# Antibody design against a halobacterial ArsR/SmtB transcription factor

How does an antibody grip a surface that water already solvates well? This site on an ArsR/SmtB family transcription factor from Halobacteria mixes acidic and basic side chains across helices and strands, and burying those charges costs hydration that new interactions must repay. All structures and outcomes here are model predictions, plausible but untested.

Target sequence: MADVDLATVVALLDDEHTRSILTATSDQPLSANELSEHCEVSTSSIYRRLDRLTDADLVGERTRPRSDGHHERVYVSRLHRFEVTIADGELRWDLDRERDSDDVADQLTRLWGKF

Starting antibody Fv: VH: QVQLTESGPGLVAPSQSLSITCTVSGFSINFLSMHWVRQPPGKGLEWLVVIDYNSEASYNSALKSRLSISKDNSKSQVFLKMNSLQTDDTAMYYCARSPSGSYWGQGTTLTVSS VL: DIELTQSPATLSVTPGDSVSLSCRASQSEGIIVHWYQQKSHESPRLLIKYTSELLSGIPSRFSGSGSGTDFTLSINSVETEDFGMYFCQQDTYFPITFGGGTKLEIK

Here is the predicted structure of the unmutated complex.
């Protein structure tokens, strides 16, 4: 699993559209085009954010079948909890990601598949 | 630092099978799609297959009957098998990461020759 | 499948010329393209991703533009090191597809 530092996580979460991507993809898998519509920014802008989120291991990627027979790339949030604590004169932080990808992915796939 | 490294047999006789391995470092393949792409000498690039994090695969339809892909998340490895090799399967074979497809290995050459 | 058609197939120019290479997609639904350079006996090198984002280390004479079905790679003042093959690629939809390439060669 790639190491991510605190400054990177804070910078990502400081960005409004990055937060929107994370929250929207926690409900269901979404394509970059769907995220572009959701966030009202260009697809290129979404891809740049997805690159940073992927490099930080905060989103995952799947394939989703379409009705026209093509598959498309969709994204799933991996961020569950980000916690910062001041204790004993130190800043401590924790980043909880989903550990059992099969269980979470199965839930998202089942919800997505019902539509 | 992101690295993808392909390893394979180099030279294989016709009708035999190819097995090549992509070894990944600098990121986790648990939640990403991984791809194989090839390029025959002097020709363009041809996408072969993707495997997503559910281990669901989508194949180039022309090659689907001969291809299989799998991965081992604990070893950070992706595997490509291709059966019934012919001389026109001679190519450079690359593995690549999603979502951007811009992270590619340096490739491994397969020559199919008697 | 999304077919990418590159034109021209071959472009013969003198160093110092400015050129544009075309990539046309068979459908426009949210497609973005990436551009690669490939010199003889080398692996493809990514120049531009997401239609217009120039990668670090790529000379600023390269630029990308386009939307819908029409995408362009532009090279302002071609240098001798720029001769070779150029491919566009989409990975918005599977199967991932590549254009057939444009050969940039010295006149």
């Amino acid at each position: 699993m790639a190491d991510v530092d605190l400054a990177t996580v804070v910078a990502l979460l400081d960005d409004e559209h990055t937060r929107s991507i994370l929250t929207a993809t926690s409900d269901q898998p979404l394509s970059a085009n769907e995220l572009s519509e959701h966030c009202e920014v260009s697809t290129s802008s979404i891809y740049r954010r997805l690159d940073r989120l992927t490099d930080a291991d905060l989103v995952g990627e799947r394939t989703r079948p379409r009705s026209d027979g093509h598959h498309e790339r969709v994204y799933v949030s991996r961020l569950h909890r980000f916690e910062v604590t001041i204790a004993d004169g130190e800043l401590r932080w924790d980043l909880d990601r989903e550990r059992d990808s099969d269980d979470v992915a199965d839930q998202l796939t089942r919800l997505w598949g019902k539509f | 630092q992101v690295q993808l490294t392909e390893s394979g047999p180099g030279l294989v006789a016709p009708s035999q099978s190819l097995s090549i391995t992509c070894t990944v470092s600098g990121f986790s393949i648990n939640f990403l799609s991984m791809h194989w792409v090839r390029q025959p000498p002097g020709k363009g690039l041809e996408w072969l297959v993707v495997i997503d994090y559910n281990s669901e695969a989508s194949y180039n339809s022309a090659l689907k009957s001969r291809l299989s892909i799998s991965k081992d998340n604990s070893k950070s490895q992706v595997f490509l098998k291709m059966n019934s090799l012919q001389t026109d399967d001679t190519a450079m074979y690359y593995c690549a990461r999603s979502p951007s497809g811009s992270y590619w290995g340096q490739g491994t050459t397969l020559t199919v020759s008697s | 499948d999304i077919e990418l058609t590159q034109s021209p197939a071959t472009l013969s120019v003198t160093p110092g010329d400015s050129v544009s290479l075309s990539c046309r997609a068979s459908q426009s639904e949210g497609i973005i393209v990436h551009w690669y350079q490939q010199k003889s006996h080398e692996s493809p090198r990514l120049l531009i991703k997401y239609t217009s984002e120039l990668l670090s280390g790529i000379p600023s004479r390269f630029s990308g533009s386009g939307s819908g079905t029409d995408f362009t790679l532009s090279i302002n003042s071609v240098e001798t090191e720029d001769f070779g093959m150029y491919f566009c690629q989409q990975d918005t939809y599977f199967p991932i597809t590549f254009g057939g390439g444009t050969k940039l060669e010295i006149k």

Numbering runs sequentially along each chain, without an antibody numbering scheme. Each step is compared with the parent sequence, the best design so far, which stays in place unless a step beats it.

## Step 1

Q: What does heavy-chain S33A/Y53Q do in CDR-H1 and CDR-H2?

A: Predicted binding is essentially unchanged. Heavy-chain Ala33 touches target Glu61 as serine does. Heavy-chain Gln53 gives up target Ala105 but reaches Gly60 and hydrogen-bonds to the Glu61 backbone, apparently an even trade.

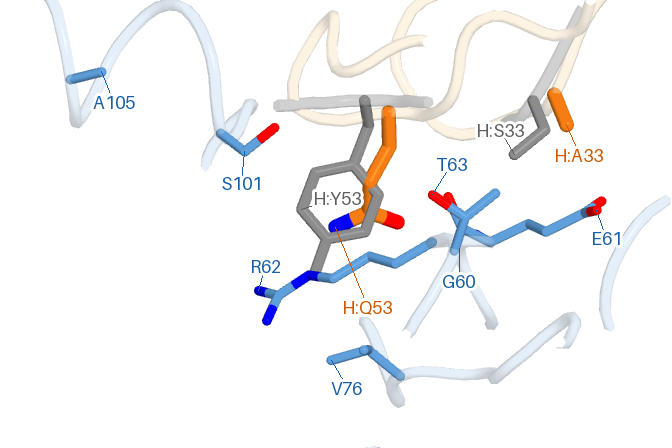
Heavy-chain S33A/Y53Q near target Gly60, Glu61 and Arg62, with old side chains gray, new ones orange and target residues blue. Here and below, any dashes link polar atoms that lie close in one sampled model; the text goes by what most predictions agree on, which may be fewer bonds.

## Step 2

Q: How does light-chain Y93Q/F94S fare in CDR-L3?

A: It is predicted to impair binding severely, and no reliable placement emerges. In the parent sequence, light-chain Tyr93 hydrogen-bonds to target Asn33, while light-chain Phe94 covers target Thr63 and His71 through Arg73. Smaller polar side chains probably cannot replace both rings.

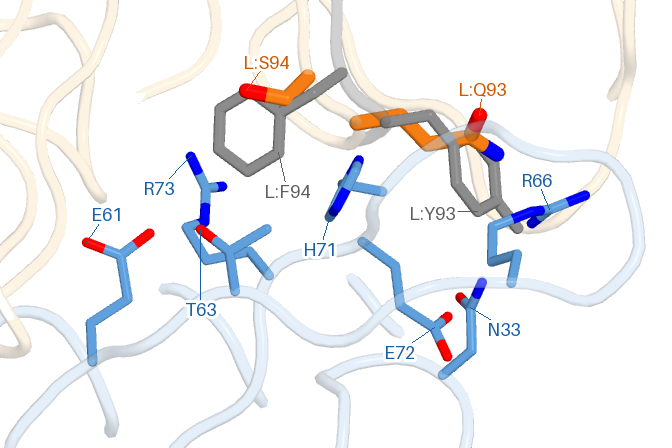
Light-chain Y93Q/F94S near target Asn33, Arg66, His71 and Arg73.

## Step 3

Q: What about heavy-chain S100K/Y103H, in CDR-H3?

A: The calculation strongly disfavors it and cannot settle on a complex. Heavy-chain Ser100 only grazes target Asp51 and Arg73, and heavy-chain Tyr103 grazes target Asp55. Such faint contacts leave the loss unexplained.

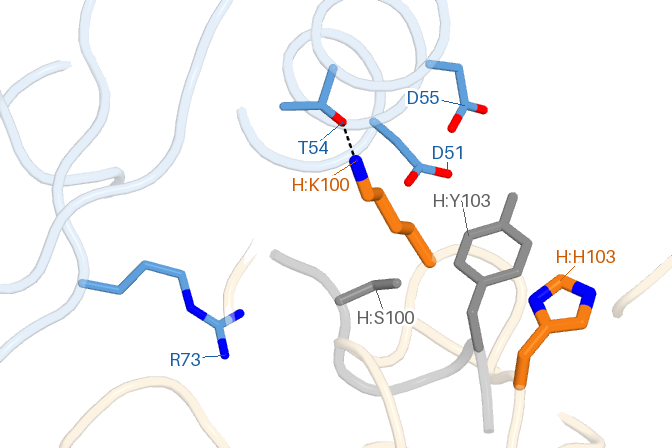
Heavy-chain S100K/Y103H near target Asp51, Asp55 and Arg73.

## Step 4

Q: What follows from light-chain G30E/D91Y, in CDR-L1 and CDR-L3?

A: This pair is predicted to improve binding and becomes the parent sequence. Light-chain Glu30 hydrogen-bonds to target Asn33, which glycine only brushes. Light-chain Tyr91 trades a salt bridge with target Arg73 for packing against Tyr47 and Arg73, plus a hydrogen bond from its backbone to Arg73. Either change could be responsible.

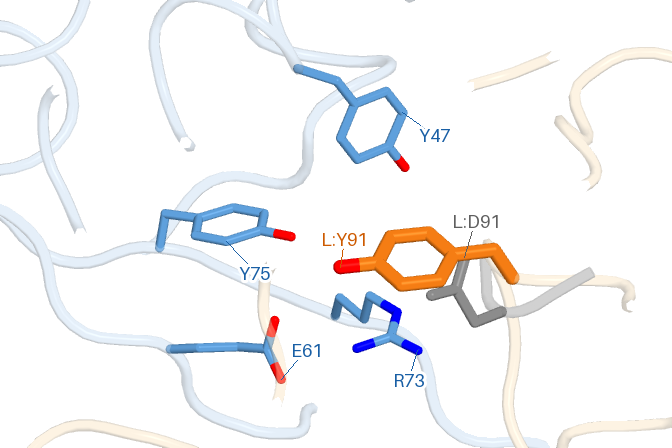
Light-chain D91Y near target Tyr47 and Arg73.

## Step 5

Q: Where does heavy-chain E56Y with light-chain Y93D lead?

A: To a poorer predicted binder. In CDR-H2, heavy-chain Tyr56 gains contact with target Thr63 and a hydrogen bond to His71, but heavy-chain Asp52 loses a bond to Thr63. Light-chain Asp93 forms a salt bridge with target Arg66 while surrendering Asn33 and Glu72. An ion pair may be poor compensation for that ring.

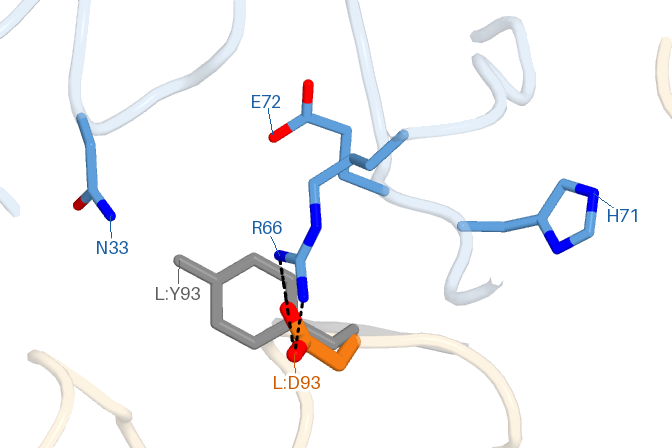
Light-chain Y93D near target Asn33, Arg66 and Glu72.

## Step 6

Q: What happens with light-chain K49L/T92I, in the framework and CDR-L3?

A: It underperforms badly in silico. Light-chain Ile92 gains packing against target Tyr47, but light-chain Leu49 cannot keep lysine's salt bridge to target Asp51. Removing that acid's partner is the likelier cost.

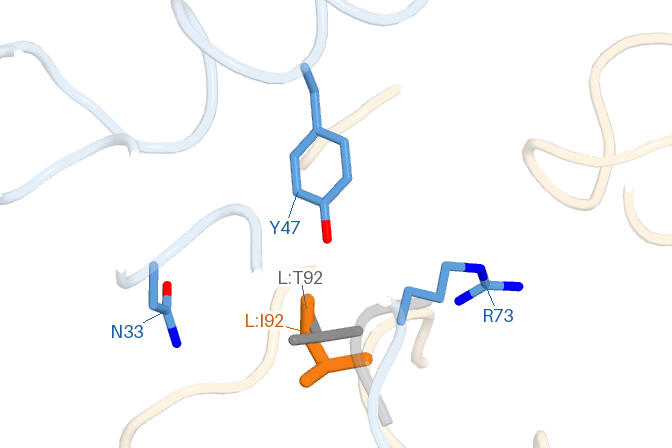
Light-chain T92I near target Asn33, Tyr47 and Arg73.

## Step 7

Q: How does heavy-chain F31R combine with light-chain F94Y?

A: The combination is expected to hurt. Light-chain Tyr94 keeps phenylalanine's contacts and adds hydrogen bonds to target Glu61 and Arg73. In CDR-H1, heavy-chain Arg31 pairs with target Asp57 but loses the backbone bond to Glu61 and the contacts with Arg78 and Arg99. Heavy-chain Asp52 and Ser98 also lose hydrogen bonds. The arginine looks the more disruptive change.

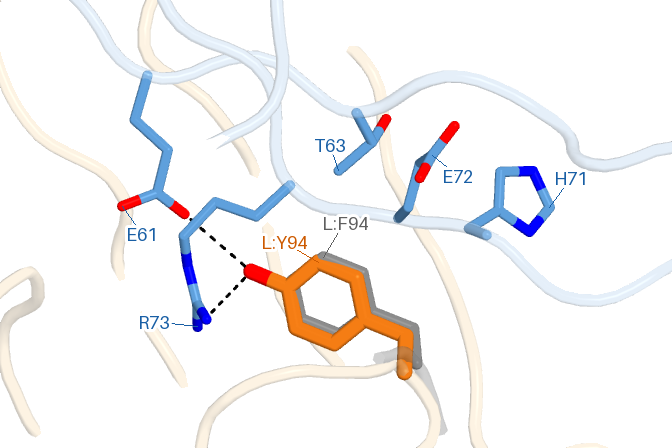
Light-chain F94Y near target Glu61, His71 and Arg73.

## Step 8

Q: And heavy-chain F31E/S33N?

A: It is a much poorer predicted binder. Heavy-chain Glu31 forms salt bridges with target Arg62 and Arg78, and heavy-chain Asn33 keeps a hydrogen bond to target Glu61. However, heavy-chain Tyr53 loses target Gly60 and Glu61, and light-chain Glu53 approaches the like-charged target Asp51. The new ion pairs seem not to repay these disturbances.

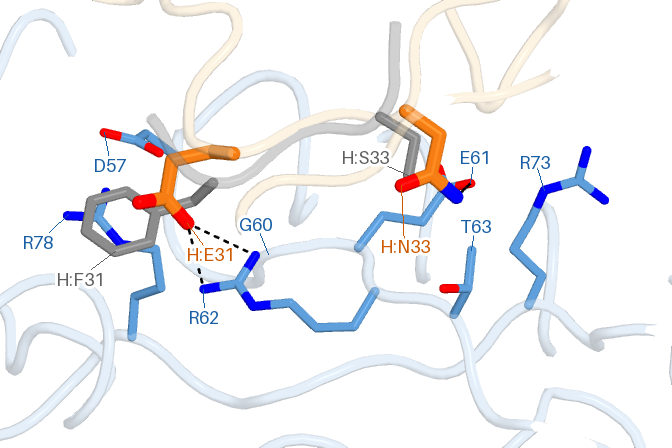
Heavy-chain F31E/S33N near target Glu61, Arg62 and Arg78.

## Step 9

Q: What comes of heavy-chain F31L with light-chain T92Y?

A: Predicted binding is greatly impaired, with no dependable docking geometry. Leucine lacks the flat face that heavy-chain Phe31 offers target Arg78 and Arg99. Tyrosine adds bulk where light-chain Thr92 only skims target Asn33, Tyr47 and Arg73. Lost packing, crowding or both could be at work.

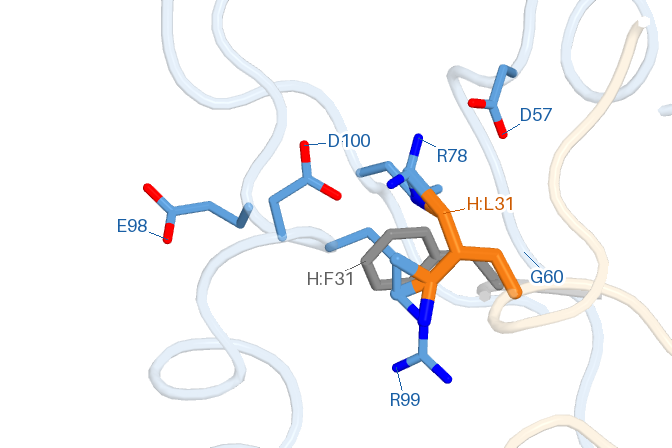
Heavy-chain F31L near target Arg78 and Arg99.

## Step 10

Q: What is the effect of heavy-chain Y53V with light-chain F94I?

A: The calculation disfavors it. Heavy-chain Val53 retains target Arg62 but loses Gly60 and Glu61. Light-chain Ile94 holds target Thr63 and His71 but loses Glu72 and Arg73. Despite contacts gained elsewhere, these branched side chains appear too short to cover the strands.

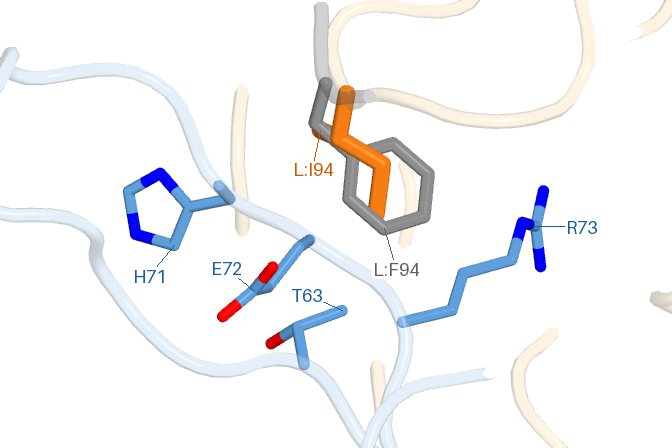
Light-chain F94I near target Thr63, His71, Glu72 and Arg73.

## Step 11

Q: How does heavy-chain G26S with light-chain Y91H compare?

A: It underperforms in silico. Light-chain His91 keeps tyrosine's contacts and adds a hydrogen bond to target Arg73. In CDR-H1, though, heavy-chain Ser26 loses glycine's backbone bond to target Met1, and heavy-chain Phe31 loses its bond to target Glu61. The loop may need glycine's flexibility.

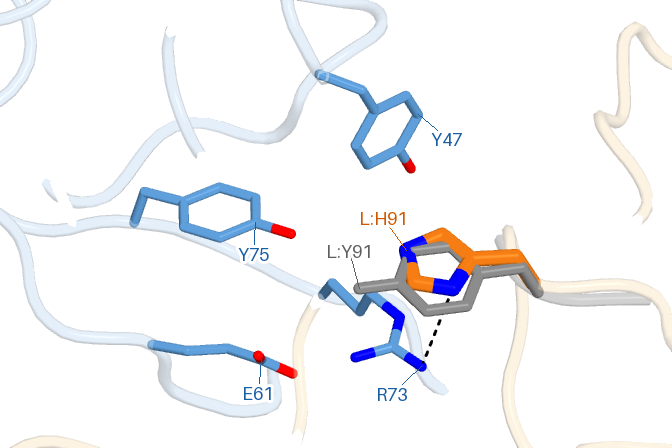
Light-chain Y91H near target Tyr47 and Arg73.

## Step 12

Q: What does heavy-chain H35G with light-chain K49R bring?

A: The pair is expected to hurt. Light-chain Arg49 preserves the salt bridge to target Asp51, and heavy-chain Gly35, in CDR-H1, loses only a marginal contact with target Arg73. Light-chain Glu29 nears the like-charged target Asp68, but the contacts give no clear explanation.

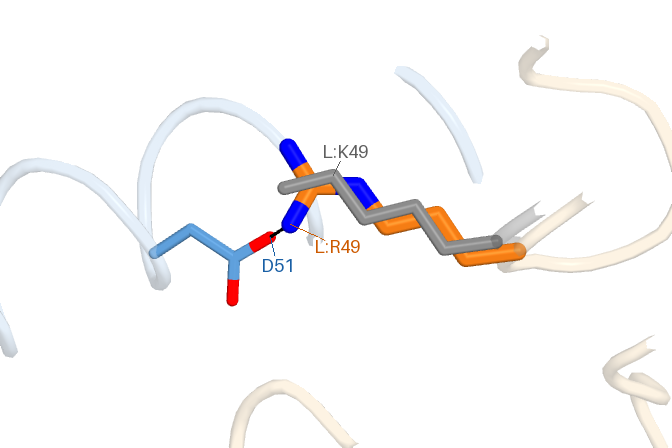
Light-chain K49R near target Asp51.

## Step 13

Q: What about heavy-chain L32V/Y53M?

A: The calculation favors it, making it the parent sequence. Heavy-chain Val32, like leucine, hardly meets the target. Heavy-chain Met53 keeps target Gly60 through Arg62, reaches Val76 and forms a backbone bond with Glu61. Glutamine makes that bond in step 1 without a net gain, so the flexible, nonpolar reach to Val76 may matter. The gain comes even though light-chain Glu29 approaches target Asp68.

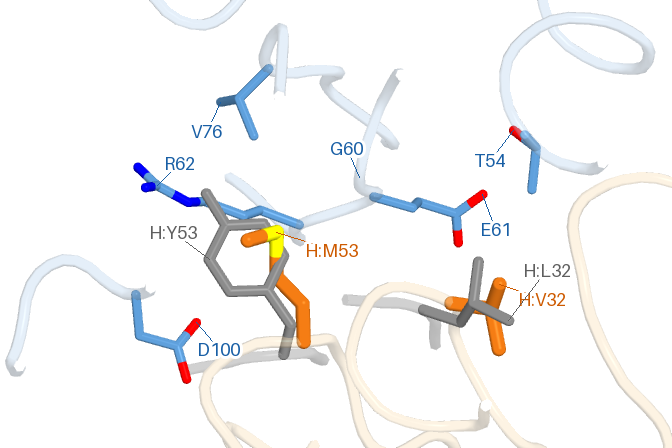
Heavy-chain L32V/Y53M near target Thr54, Glu61, Arg62 and Val76.

## Step 14

Q: How does light-chain E29M/Y50M fare, in CDR-L1 and CDR-L2?

A: It is predicted to impair binding sharply. Light-chain Met29 removes the repulsion with target Asp68, but also the salt bridge to Arg66. Light-chain Met50 keeps target Ser44 and Tyr47 while losing tyrosine's packing and hydrogen bond with Asp51. Both changes leave a target charge with less support, a plausible cause.

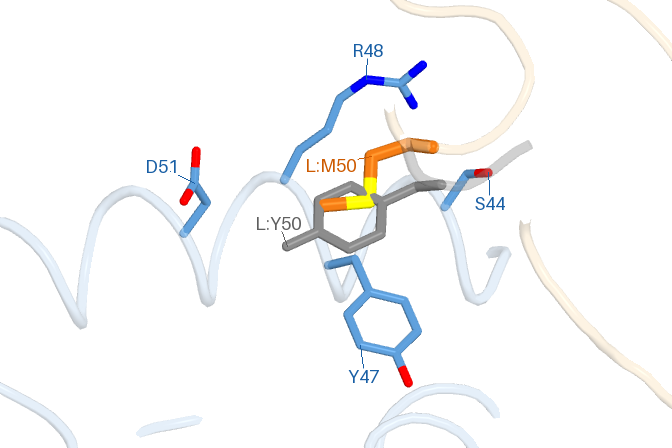
Light-chain Y50M near target Ser44, Tyr47 and Asp51.

## Step 15

Q: What happens with heavy-chain S98R and light-chain F94Y?

A: The pair outperforms in silico and is carried forward. In CDR-H3, heavy-chain Arg98 exchanges serine's hydrogen bonds to target Glu61 and Arg73 for salt bridges with Asp51 and Asp55, one helical turn apart. Light-chain Tyr94 keeps its ring contacts and supplies a hydrogen bond to target Arg73. The changes may be complementary, with tyrosine taking over a partner that serine leaves.

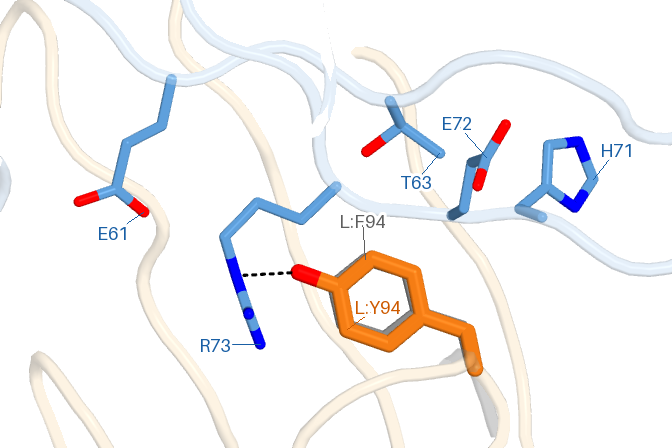
Light-chain F94Y near target Thr63, His71 and Arg73.

## Step 16

Q: Where does heavy-chain S33H with light-chain E30Q lead?

A: It gives a poorer predicted binder. Light-chain Gln30 keeps the backbone bond to target Asn33, and heavy-chain His33 spreads across target Glu61, Arg62 and Arg73. Yet contacts with target Thr63, His70 and His71 are lost elsewhere, suggesting that the larger side chain displaces its neighbors.

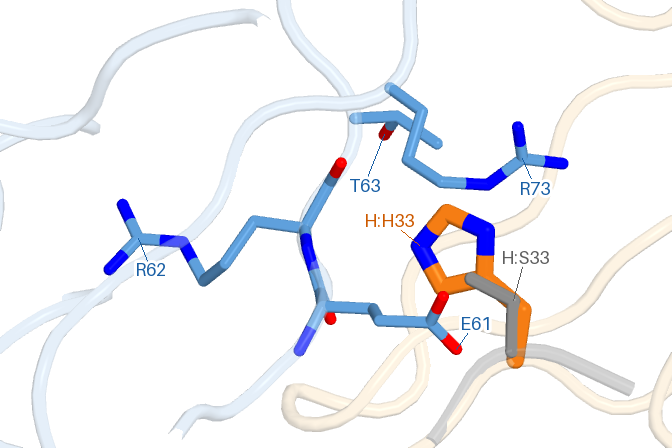
Heavy-chain S33H near target Glu61, Arg62 and Arg73.

## Step 17

Q: What does heavy-chain V32K with light-chain Y91D do?

A: It roughly ties in silico, so the parent sequence stays. Heavy-chain Lys32 gains a salt bridge to target Asp57 and a hydrogen bond to the Thr54 backbone. Light-chain Asp91 restores the salt bridge to target Arg73 but loses Tyr47, and heavy-chain Arg98 shifts from target Asp55 toward Glu61. Gains and losses seem to cancel.

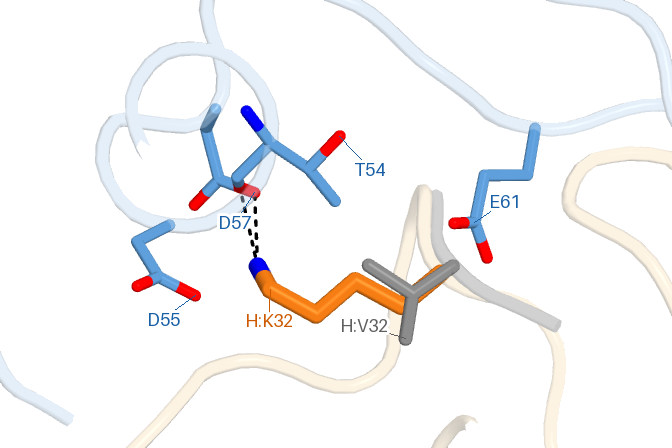
Heavy-chain V32K near target Thr54, Asp55 and Asp57.

## What does this target want?

The best design comes from step 15 and carries heavy-chain L32V/Y53M/S98R and light-chain G30E/D91Y/F94Y. It is a far better predicted binder than the start, with a confidently modelled interface.

Final Fv: VH: QVQLTESGPGLVAPSQSLSITCTVSGFSINFVSMHWVRQPPGKGLEWLVVIDMNSEASYNSALKSRLSISKDNSKSQVFLKMNSLQTDDTAMYYCARRPSGSYWGQGTTLTVSS VL: DIELTQSPATLSVTPGDSVSLSCRASQSEEIIVHWYQQKSHESPRLLIKYTSELLSGIPSRFSGSGSGTDFTLSINSVETEDFGMYFCQQYTYYPITFGGGTKLEIK

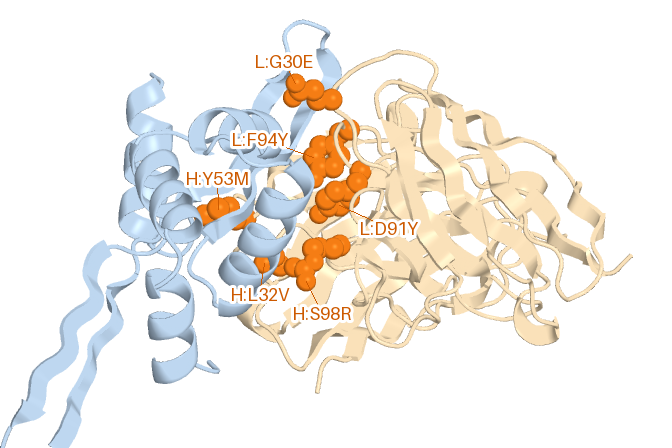
The final complex, with the target pale blue, the binder pale orange and side chains that differ from the start as orange spheres.

Because changes come in pairs, preferences at single positions remain inferences. At the target's helical face, the predictions favor positive partners for Asp51 and Asp55, supplied by light-chain Lys49 and heavy-chain Arg97 and Arg98. Light-chain Tyr50 adds a ring and a hydrogen bond at Asp51. Light-chain Tyr91 covers target Tyr47, though its advantage over aspartate is unresolved.

Along the target's strands, they favor broad packing combined with backbone hydrogen bonds. That means an aromatic at heavy-chain 31, a long side chain such as methionine at heavy-chain 53 and a small one at heavy-chain 33, all around target Glu61. Rings at light-chain 93 and 94 cover target Arg66 and His71 through Arg73, while light-chain 30 and 93 hydrogen-bond to target Asn33.

The predictions argue against stripping target Asp51 of its partners, shortening the side chains that span the strands, or trading the rings at heavy-chain 31 and light-chain 93 for charges. New salt bridges are best sought where the surrounding packing can be kept.